The target is a CoA-binding protein from Actinomycetota.

Target sequence: MLKERAAVIAVVGATDHLEKYGAIIYRDLKGRGHRVLAVNPNTETVDDDPAYPSLRDLPEKPDIVDFVVPADIGLGVAKTAVASGLNNIWLQPGAESRELISFLEQSGLDYDYDSCIMVQARHARASR

Starting minibinder sequence: NRRWTRAEREAIARRKRELSARLERLIDEGLSERTRRALRRILRILGRAFARFLEKPPDDPESRRRFERLANSISRRLDAYDRENN

Modelled complex:
Amino acid sequence: MLKERAAVIAVVGATDHLEKYGAIIYRDLKGRGHRVLAVNPNTETVDDDPAYPSLRDLPEKPDIVDFVVPADIGLGVAKTAVASGLNNIWLQPGAESRELISFLEQSGLDYDYDSCIMVQARHARASR
Amino acid sequence: NRRWTRAEREAIARRKRELSARLERLIDEGLSERTRRALRRILRILGRAFARFLEKPPDDPESRRRFERLANSISRRLDAYDRENN
Repeated sequence: MLKERAAVIAVVGATDHLEKYGAIIYRDLKGRGHRVLAVNPNTETVDDDPAYPSLRDLPEKPDIVDFVVPADIGLGVAKTAVASGLNNIWLQPGAESRELISFLEQSGLDYDYDSCIMVQARHARASR
Repeated sequence: NRRWTRAEREAIARRKRELSARLERLIDEGLSERTRRALRRILRILGRAFARFLEKPPDDPESRRRFERLANSISRRLDAYDRENN
């Protein structure tokens, strides 16, 4: 029998601006039963959940860090992820850049930019 | 314009007190500094949400619901934490 446990997913760029990917992805993952952690330095709440200014401020280590921010912000967040020992990073469209990907490869982190992360999240946790 | 009744204020105040006490106990239990900082932030967010509820008259249809949804979110997260660490 498979053990089933919802992944803990940090969504960097989660927001209440409902037209943005950060709002869509956050709500979709939450509705699928994942425990989602909103990372956004500009708000205290997202979808009526507490929000945190950075990955350093999260109350627990996420299984996946999902980047939904412009690439110029993403590099700083990725550096924080490495410093915090986080090793499974997903890039939504628009979050990737040559500099960010180079940094992730040099750091030896697992990363992916497939937008359907629920299946891969379970697999990535099992292989790490 | 209608003011919050004593009963309405006390129901919300009780919920705030119960969650605050729960958060304060976890902060005192020697968790990692990362976790303590996050719980203190949640406590501040809860406190500010309660203050905003008190400032709004009862004819603001969102004020009570926003506090209640935030309180429920915090409660569910603490329940999940307890399950995974017990």

All structures and binding effects described here are computed, and only experiments could confirm them.

## Mutant 1

What do Arg77Tyr and Ala80Arg do in the binder's third helix?

Predicted affinity falls sharply. Binder Arg77 originally forms a salt bridge with target Asp49 and a hydrogen bond to the backbone of target Val36, while Ala80 grazes target Arg35. Tyrosine cannot keep that bridge, but the mutant has no reliable pose and neither substitution can be blamed alone. The starting design remains the incumbent.

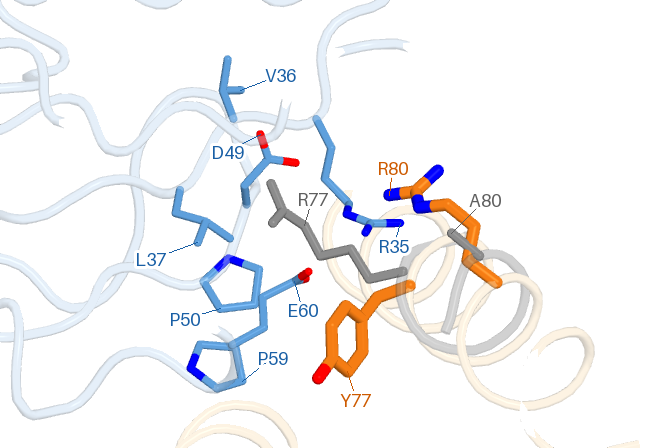
Arg77Tyr and Ala80Arg overlaid on the earlier pose, with old side chains gray, new ones orange, and target residues, including Arg35, Val36 and Asp49, blue. Each close-up shows one of several predicted models, with close polar atoms joined by dashes; the text counts only contacts that most of the models share.

## Mutant 2

How does the binder's second helix respond to Ile42Thr and Ile45Arg?

The pair is predicted to be very harmful. Both isoleucines rest against target Pro50, and Ile45 also meets target Glu44. Polar replacements plausibly spoil this nonpolar cover, though the new arrangement is uncertain.

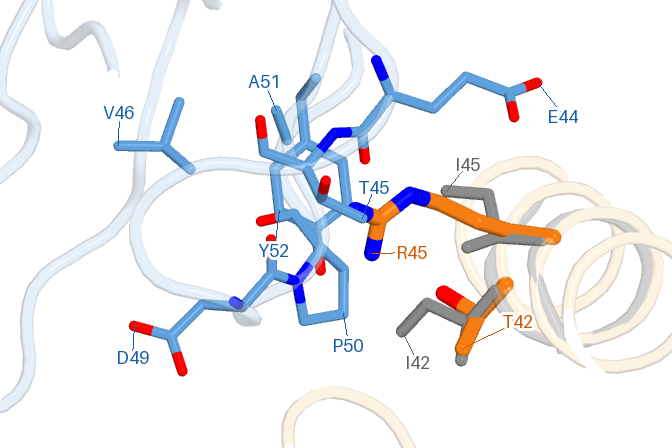
Ile42Thr and Ile45Arg overlaid on the earlier pose, near target Glu44 and Pro50.

## Mutant 3

What follows from Arg41Lys with Glu84Phe?

The mutant is far inferior by the score and cannot be placed with confidence. Binder Arg41 hydrogen-bonds to the target's Ala51 backbone and lies against its Tyr52 and Pro53, while binder Glu84 pairs with target Arg35. Lysine lacks arginine's flat end group and phenylalanine has no charge, so either could contribute.

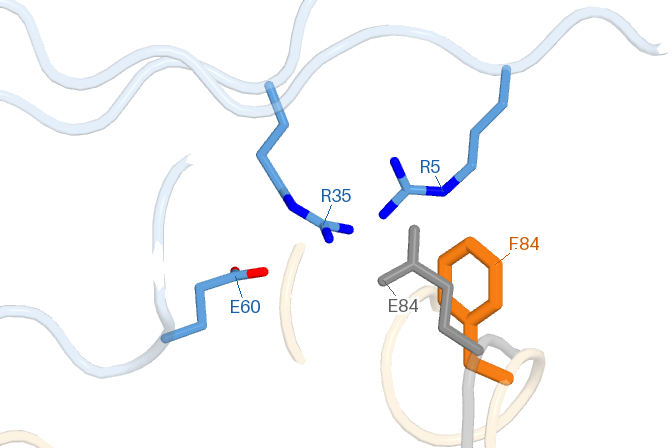
Glu84Phe overlaid on the earlier pose, near target Arg5, Arg35 and Glu60.

## Mutant 4

How does Arg41His fare alongside Ala80Arg?

Predicted affinity rises, and this mutant becomes the incumbent. Binder His41 keeps the backbone hydrogen bond to target Ala51 and the packing against target Tyr52 and Pro53, suggesting that a compact ring can do arginine's job. Binder Arg80 now leans on target Arg35 despite their like charges.

Elsewhere, binder Arg37 gains a hydrogen bond to the target's Arg56 backbone, and binder Glu84 is no longer close to the negative target Glu60. The credit cannot be divided between the substitutions.

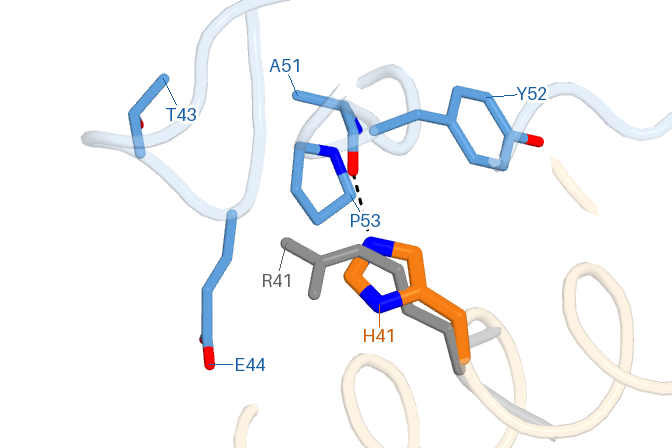
Arg41His beside target Ala51, Tyr52 and Pro53.

## Mutant 5

What happens when this incumbent takes Ala38Pro and Arg77Lys?

The change is computed to be strongly unfavorable. Binder Pro38 extends alanine's contact with target Pro59 to the neighboring Asp57 and Leu58, but proline can distort a helix. Binder Lys77 still touches target Pro50, yet loses arginine's links to target Asp49 and Val36. Keeping a charge does not guarantee keeping a salt bridge.

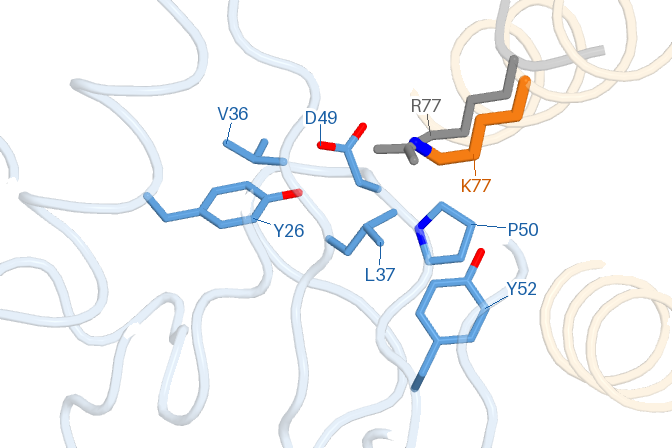
Arg77Lys with target Val36, Asp49 and Pro50.

## Mutant 6

What is the effect of Ala38Ile with Ile45Phe?

Predicted affinity falls steeply. In the incumbent, Ala38 sits against target Pro59, and Ile45 against target Glu44 and Pro50. Both replacements are larger and may crowd these contacts, although there is no dependable pose to confirm it.

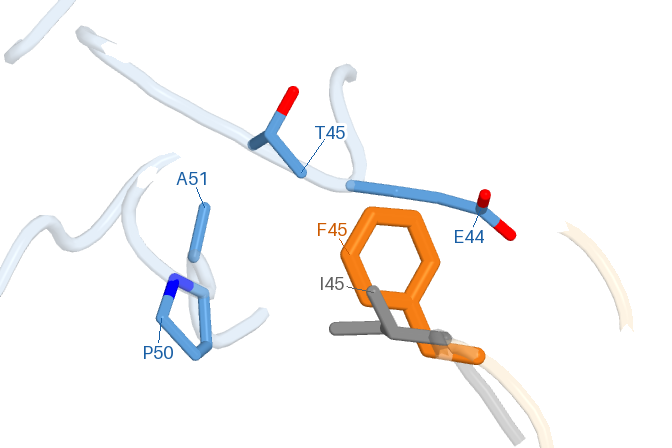
Ile45Phe overlaid on the earlier pose, beside target Glu44 and Pro50.

## Mutant 7

How do Ile45Thr and Glu84Phe compare with the incumbent's residues?

Together they are far inferior by the score, and the binding geometry is unresolved. Threonine offers target Pro50 less nonpolar surface than isoleucine does, and phenylalanine cannot keep the salt bridge to target Arg35. Either loss might matter.

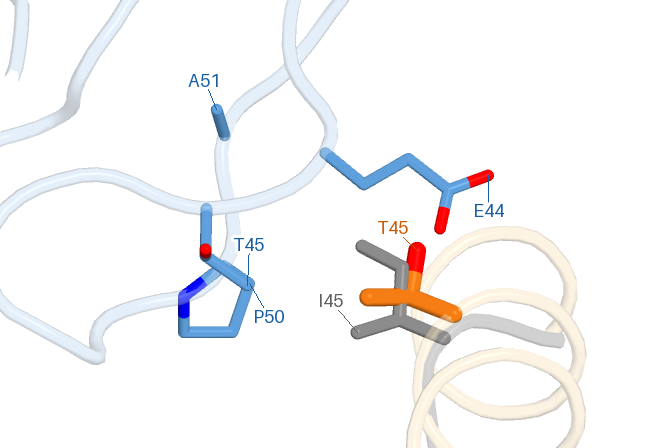
Ile45Thr with target Glu44, Thr45, Pro50 and Ala51.

## Mutant 8

What comes of Leu70Asn and Glu84Leu in the third helix?

They are predicted to be highly harmful, and no trustworthy complex emerges. Binder Leu70 joins the second helix in covering target Pro50, a role that probably suits polar asparagine poorly. Leucine at binder position 84 also removes the charge that pairs with target Arg35.

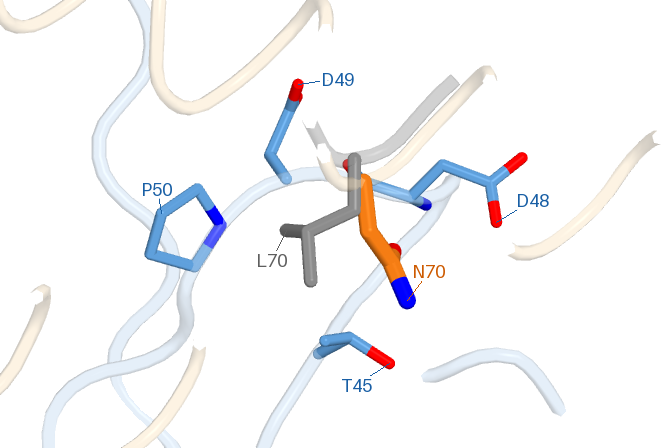
Leu70Asn overlaid on the earlier pose, near target Asp48, Asp49 and Pro50.

## Mutant 9

Where does Ile42Val with Arg77Tyr lead?

The pair is predicted to be helpful and is carried forward in the new incumbent. Binder Val42 preserves isoleucine's contacts with target Pro50 and Tyr52. Binder Tyr77 gives up target Val36, Asp49 and Pro50 to lie against target Arg35, where an aromatic ring may suit the flat, positive side chain.

Binder Arg69 gains a salt bridge and a backbone hydrogen bond with target Asp47, while approaching the like-charged target Lys30. The binder's Arg37 hydrogen bond and Glu84 salt bridge disappear. Tyr77 and Arg80 also occur in mutant 1, so their value apparently depends on His41, Val42 or both.

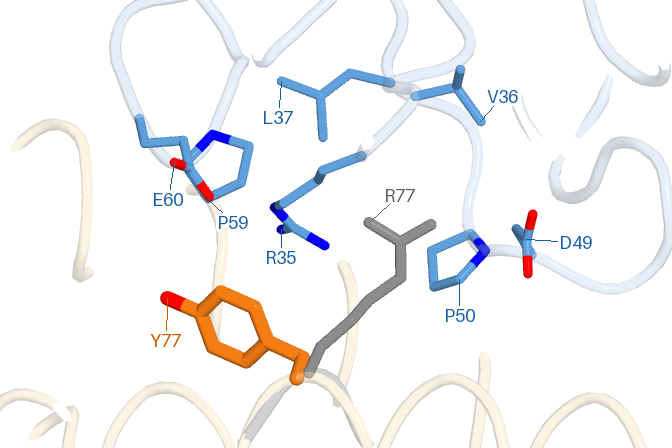
Arg77Tyr among target Arg35, Val36, Asp49 and Pro50.

## Mutant 10

What do Ala38Pro and Ser73Arg do to this incumbent?

Predicted affinity falls a long way, leaving the pose in doubt. Binder Ala38 touches target Pro59, and binder Ser73 hydrogen-bonds to target Asp49. Proline may disturb the helix, and arginine, despite its complementary charge, may be too long for serine's place.

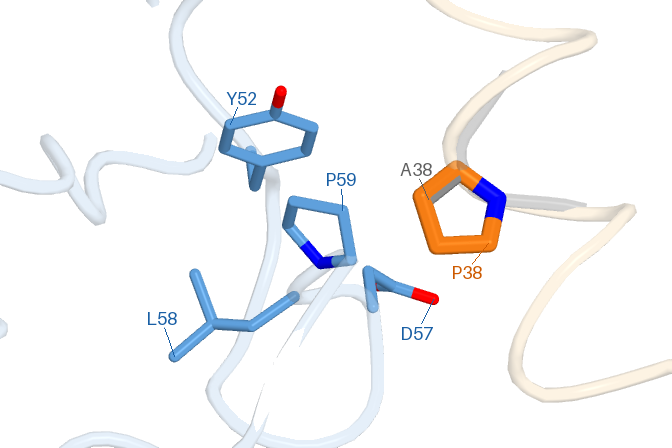
Ala38Pro overlaid on the earlier pose, near target Asp57, Leu58 and Pro59.

## Mutant 11

How does the binder respond to Val42Ala and Tyr77Met?

The result is computed to be very unfavorable. Binder Ala42 loses valine's hold on target Pro50 and Tyr52, presumably because it is too short. Binder Met77 touches target Pro59 instead of Arg35, and binder Arg69 loses its bonds to target Asp47.

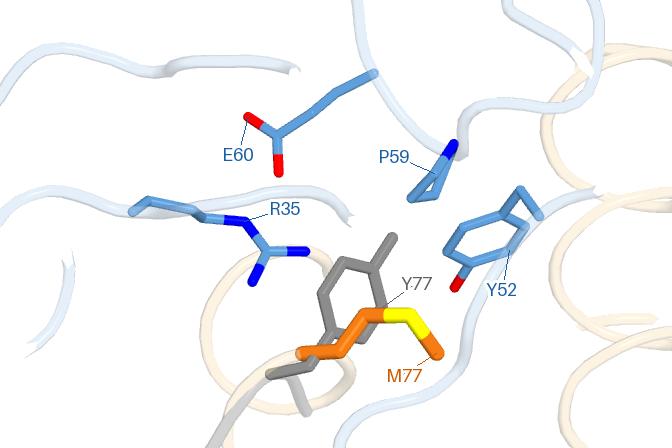
Tyr77Met with target Arg35, Tyr52, Pro59 and Glu60.

## Mutant 12

What results from Val42Asp plus Arg80Ala?

This mutant is far inferior by the score and lacks a credible pose. Aspartate puts a charge where valine meets target Pro50 and Tyr52, probably a costly place to shed water. Alanine cannot reproduce binder Arg80's packing against target Arg35 or the salt bridge it makes with target Glu60 in the incumbent.

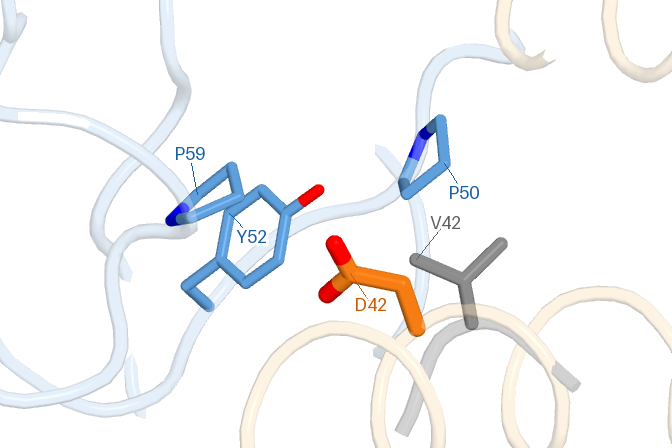
Val42Asp overlaid on the earlier pose, beside target Pro50, Tyr52 and Pro59.

## Mutant 13

How do Arg34Gly and Arg65Tyr affect the design?

They are predicted to be harmful, though less severely than the preceding pair. Binder Arg34 hydrogen-bonds to the target backbone at Leu55 and Leu58, whereas glycine only brushes Leu58. Binder Thr35 and Arg69 also lose hydrogen bonds to the target backbone, while binder Arg37 gains a salt bridge to target Asp57. Neither residue at binder position 65 makes a lasting target contact, which points to Arg34Gly without proving it responsible.

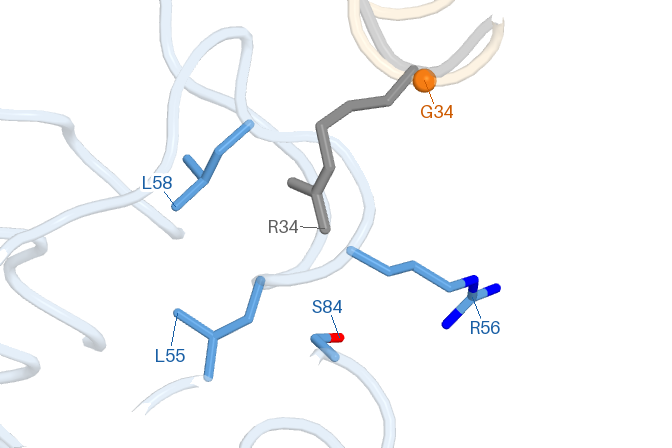
Arg34Gly near target Leu55, Arg56 and Leu58.

## Mutant 14

What happens with Leu70Ile and Arg80Glu?

Predicted affinity falls greatly. Binder Glu80 forms a salt bridge with target Arg35, but gives up arginine's bridge to target Glu60. Binder Ile70 meets target Asp48 instead of Pro50, and binder His41 loses touch with target Pro53. Binder Arg66 gains a hydrogen bond to target Thr45 as binder Arg69 loses one to target Asp47. An attractive new charge pair apparently cannot offset the wider rearrangement.

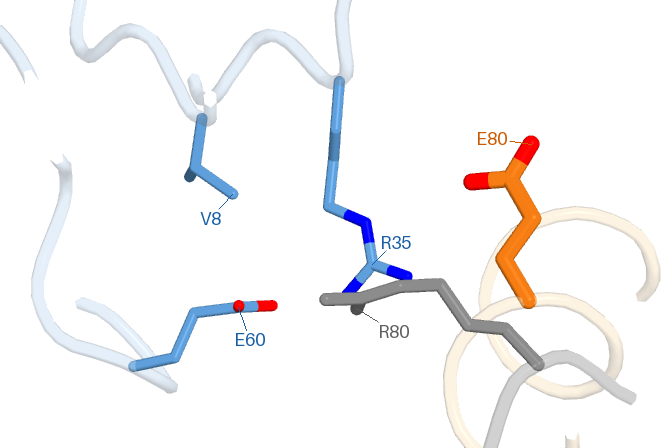
Arg80Glu with target Val8, Arg35 and Glu60.

## Mutant 15

How does Ile45Met fare with Tyr77Ala?

The combination is computed to be strongly unfavorable. Alanine removes the ring that rests on target Arg35, and flexible methionine may fit target Glu44 and Pro50 less snugly than isoleucine. With no reliable pose, both explanations are tentative.

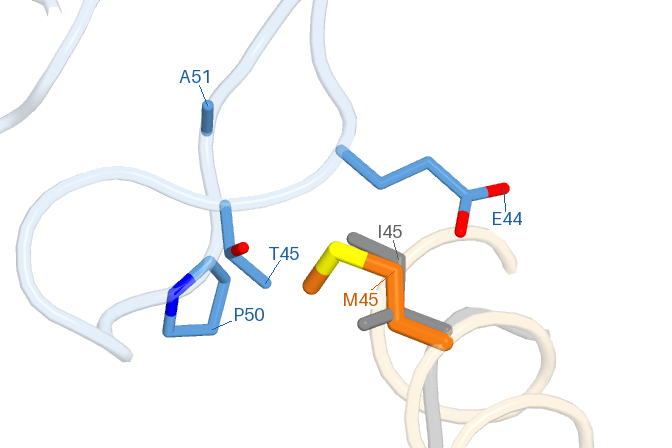
Ile45Met overlaid on the earlier pose, near target Glu44 and Pro50.

## Mutant 16

What do His41Asn and Leu70Phe bring?

They are predicted to be very harmful, so the incumbent stands. Asparagine lacks the ring that histidine sets against target Tyr52 and Pro53, and phenylalanine may be too bulky for leucine's place at target Pro50. The modelled placement is too uncertain to tell.

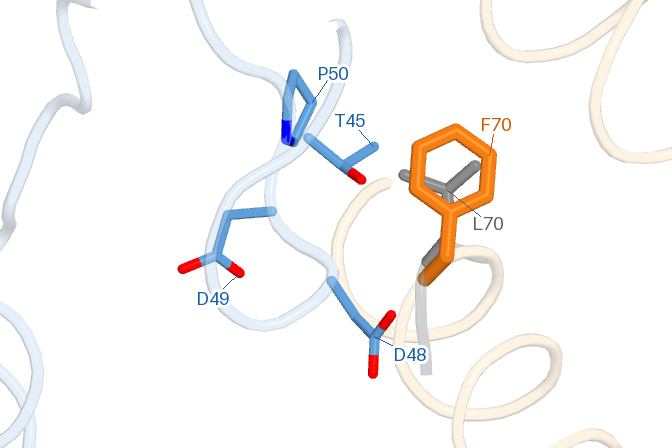
Leu70Phe overlaid on the earlier pose, beside target Asp48, Asp49 and Pro50.

## What the predictions favor

The best design is mutant 9, far superior to the start by the score and with a confidently modelled interface. It carries Arg41His, Ile42Val, Arg77Tyr and Ala80Arg.

Final sequence: NRRWTRAEREAIARRKRELSARLERLIDEGLSERTRRALRHVLRILGRAFARFLEKPPDDPESRRRFERLANSISRYLDRYDRENN

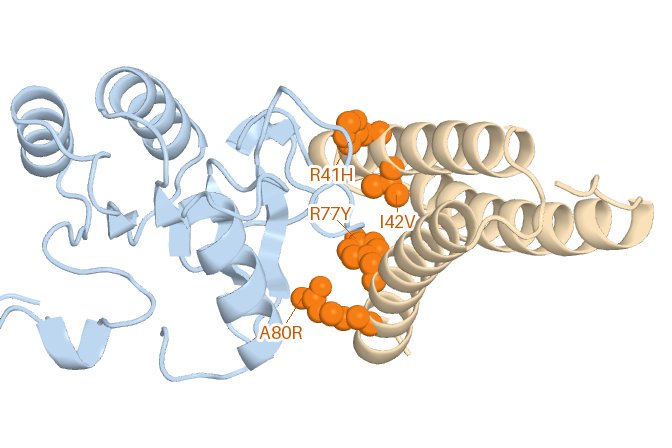
The final complex, with the target pale blue, the binder pale orange and the side chains that differ from the start as orange spheres.

The predictions favor medium-sized, branched nonpolar side chains around target Pro50, supplied by binder Val42, Ile45 and Leu70. Beside them, binder His41 offers a flat face to target Tyr52 and Pro53 and a hydrogen bond to the adjacent backbone, while small Ala38 fits against target Pro59. With His41 and Val42 in place, the binder's aromatic Tyr77 and long Arg80 are favored against target Arg35.

Polar contacts surround this center. Binder Arg34 and Thr35 bond to the target backbone, and binder Ser73 to target Asp49. Binder arginines pair with the target's acids: Arg48 and Arg52 with Glu44, Arg66 with Asp48, Arg69 with Asp47 and Asp48, and Arg80 with Glu60.

Because every mutant pairs two substitutions, rules for single positions remain inferences. Within that limit, the predictions argue against polar, bulky or very short residues around target Pro50, and even against close substitutes for binder Ile45 and Leu70. They also disfavor proline or extra bulk at binder position 38, arginine at 73, and stripping away the side chains at 34, 77 or 80.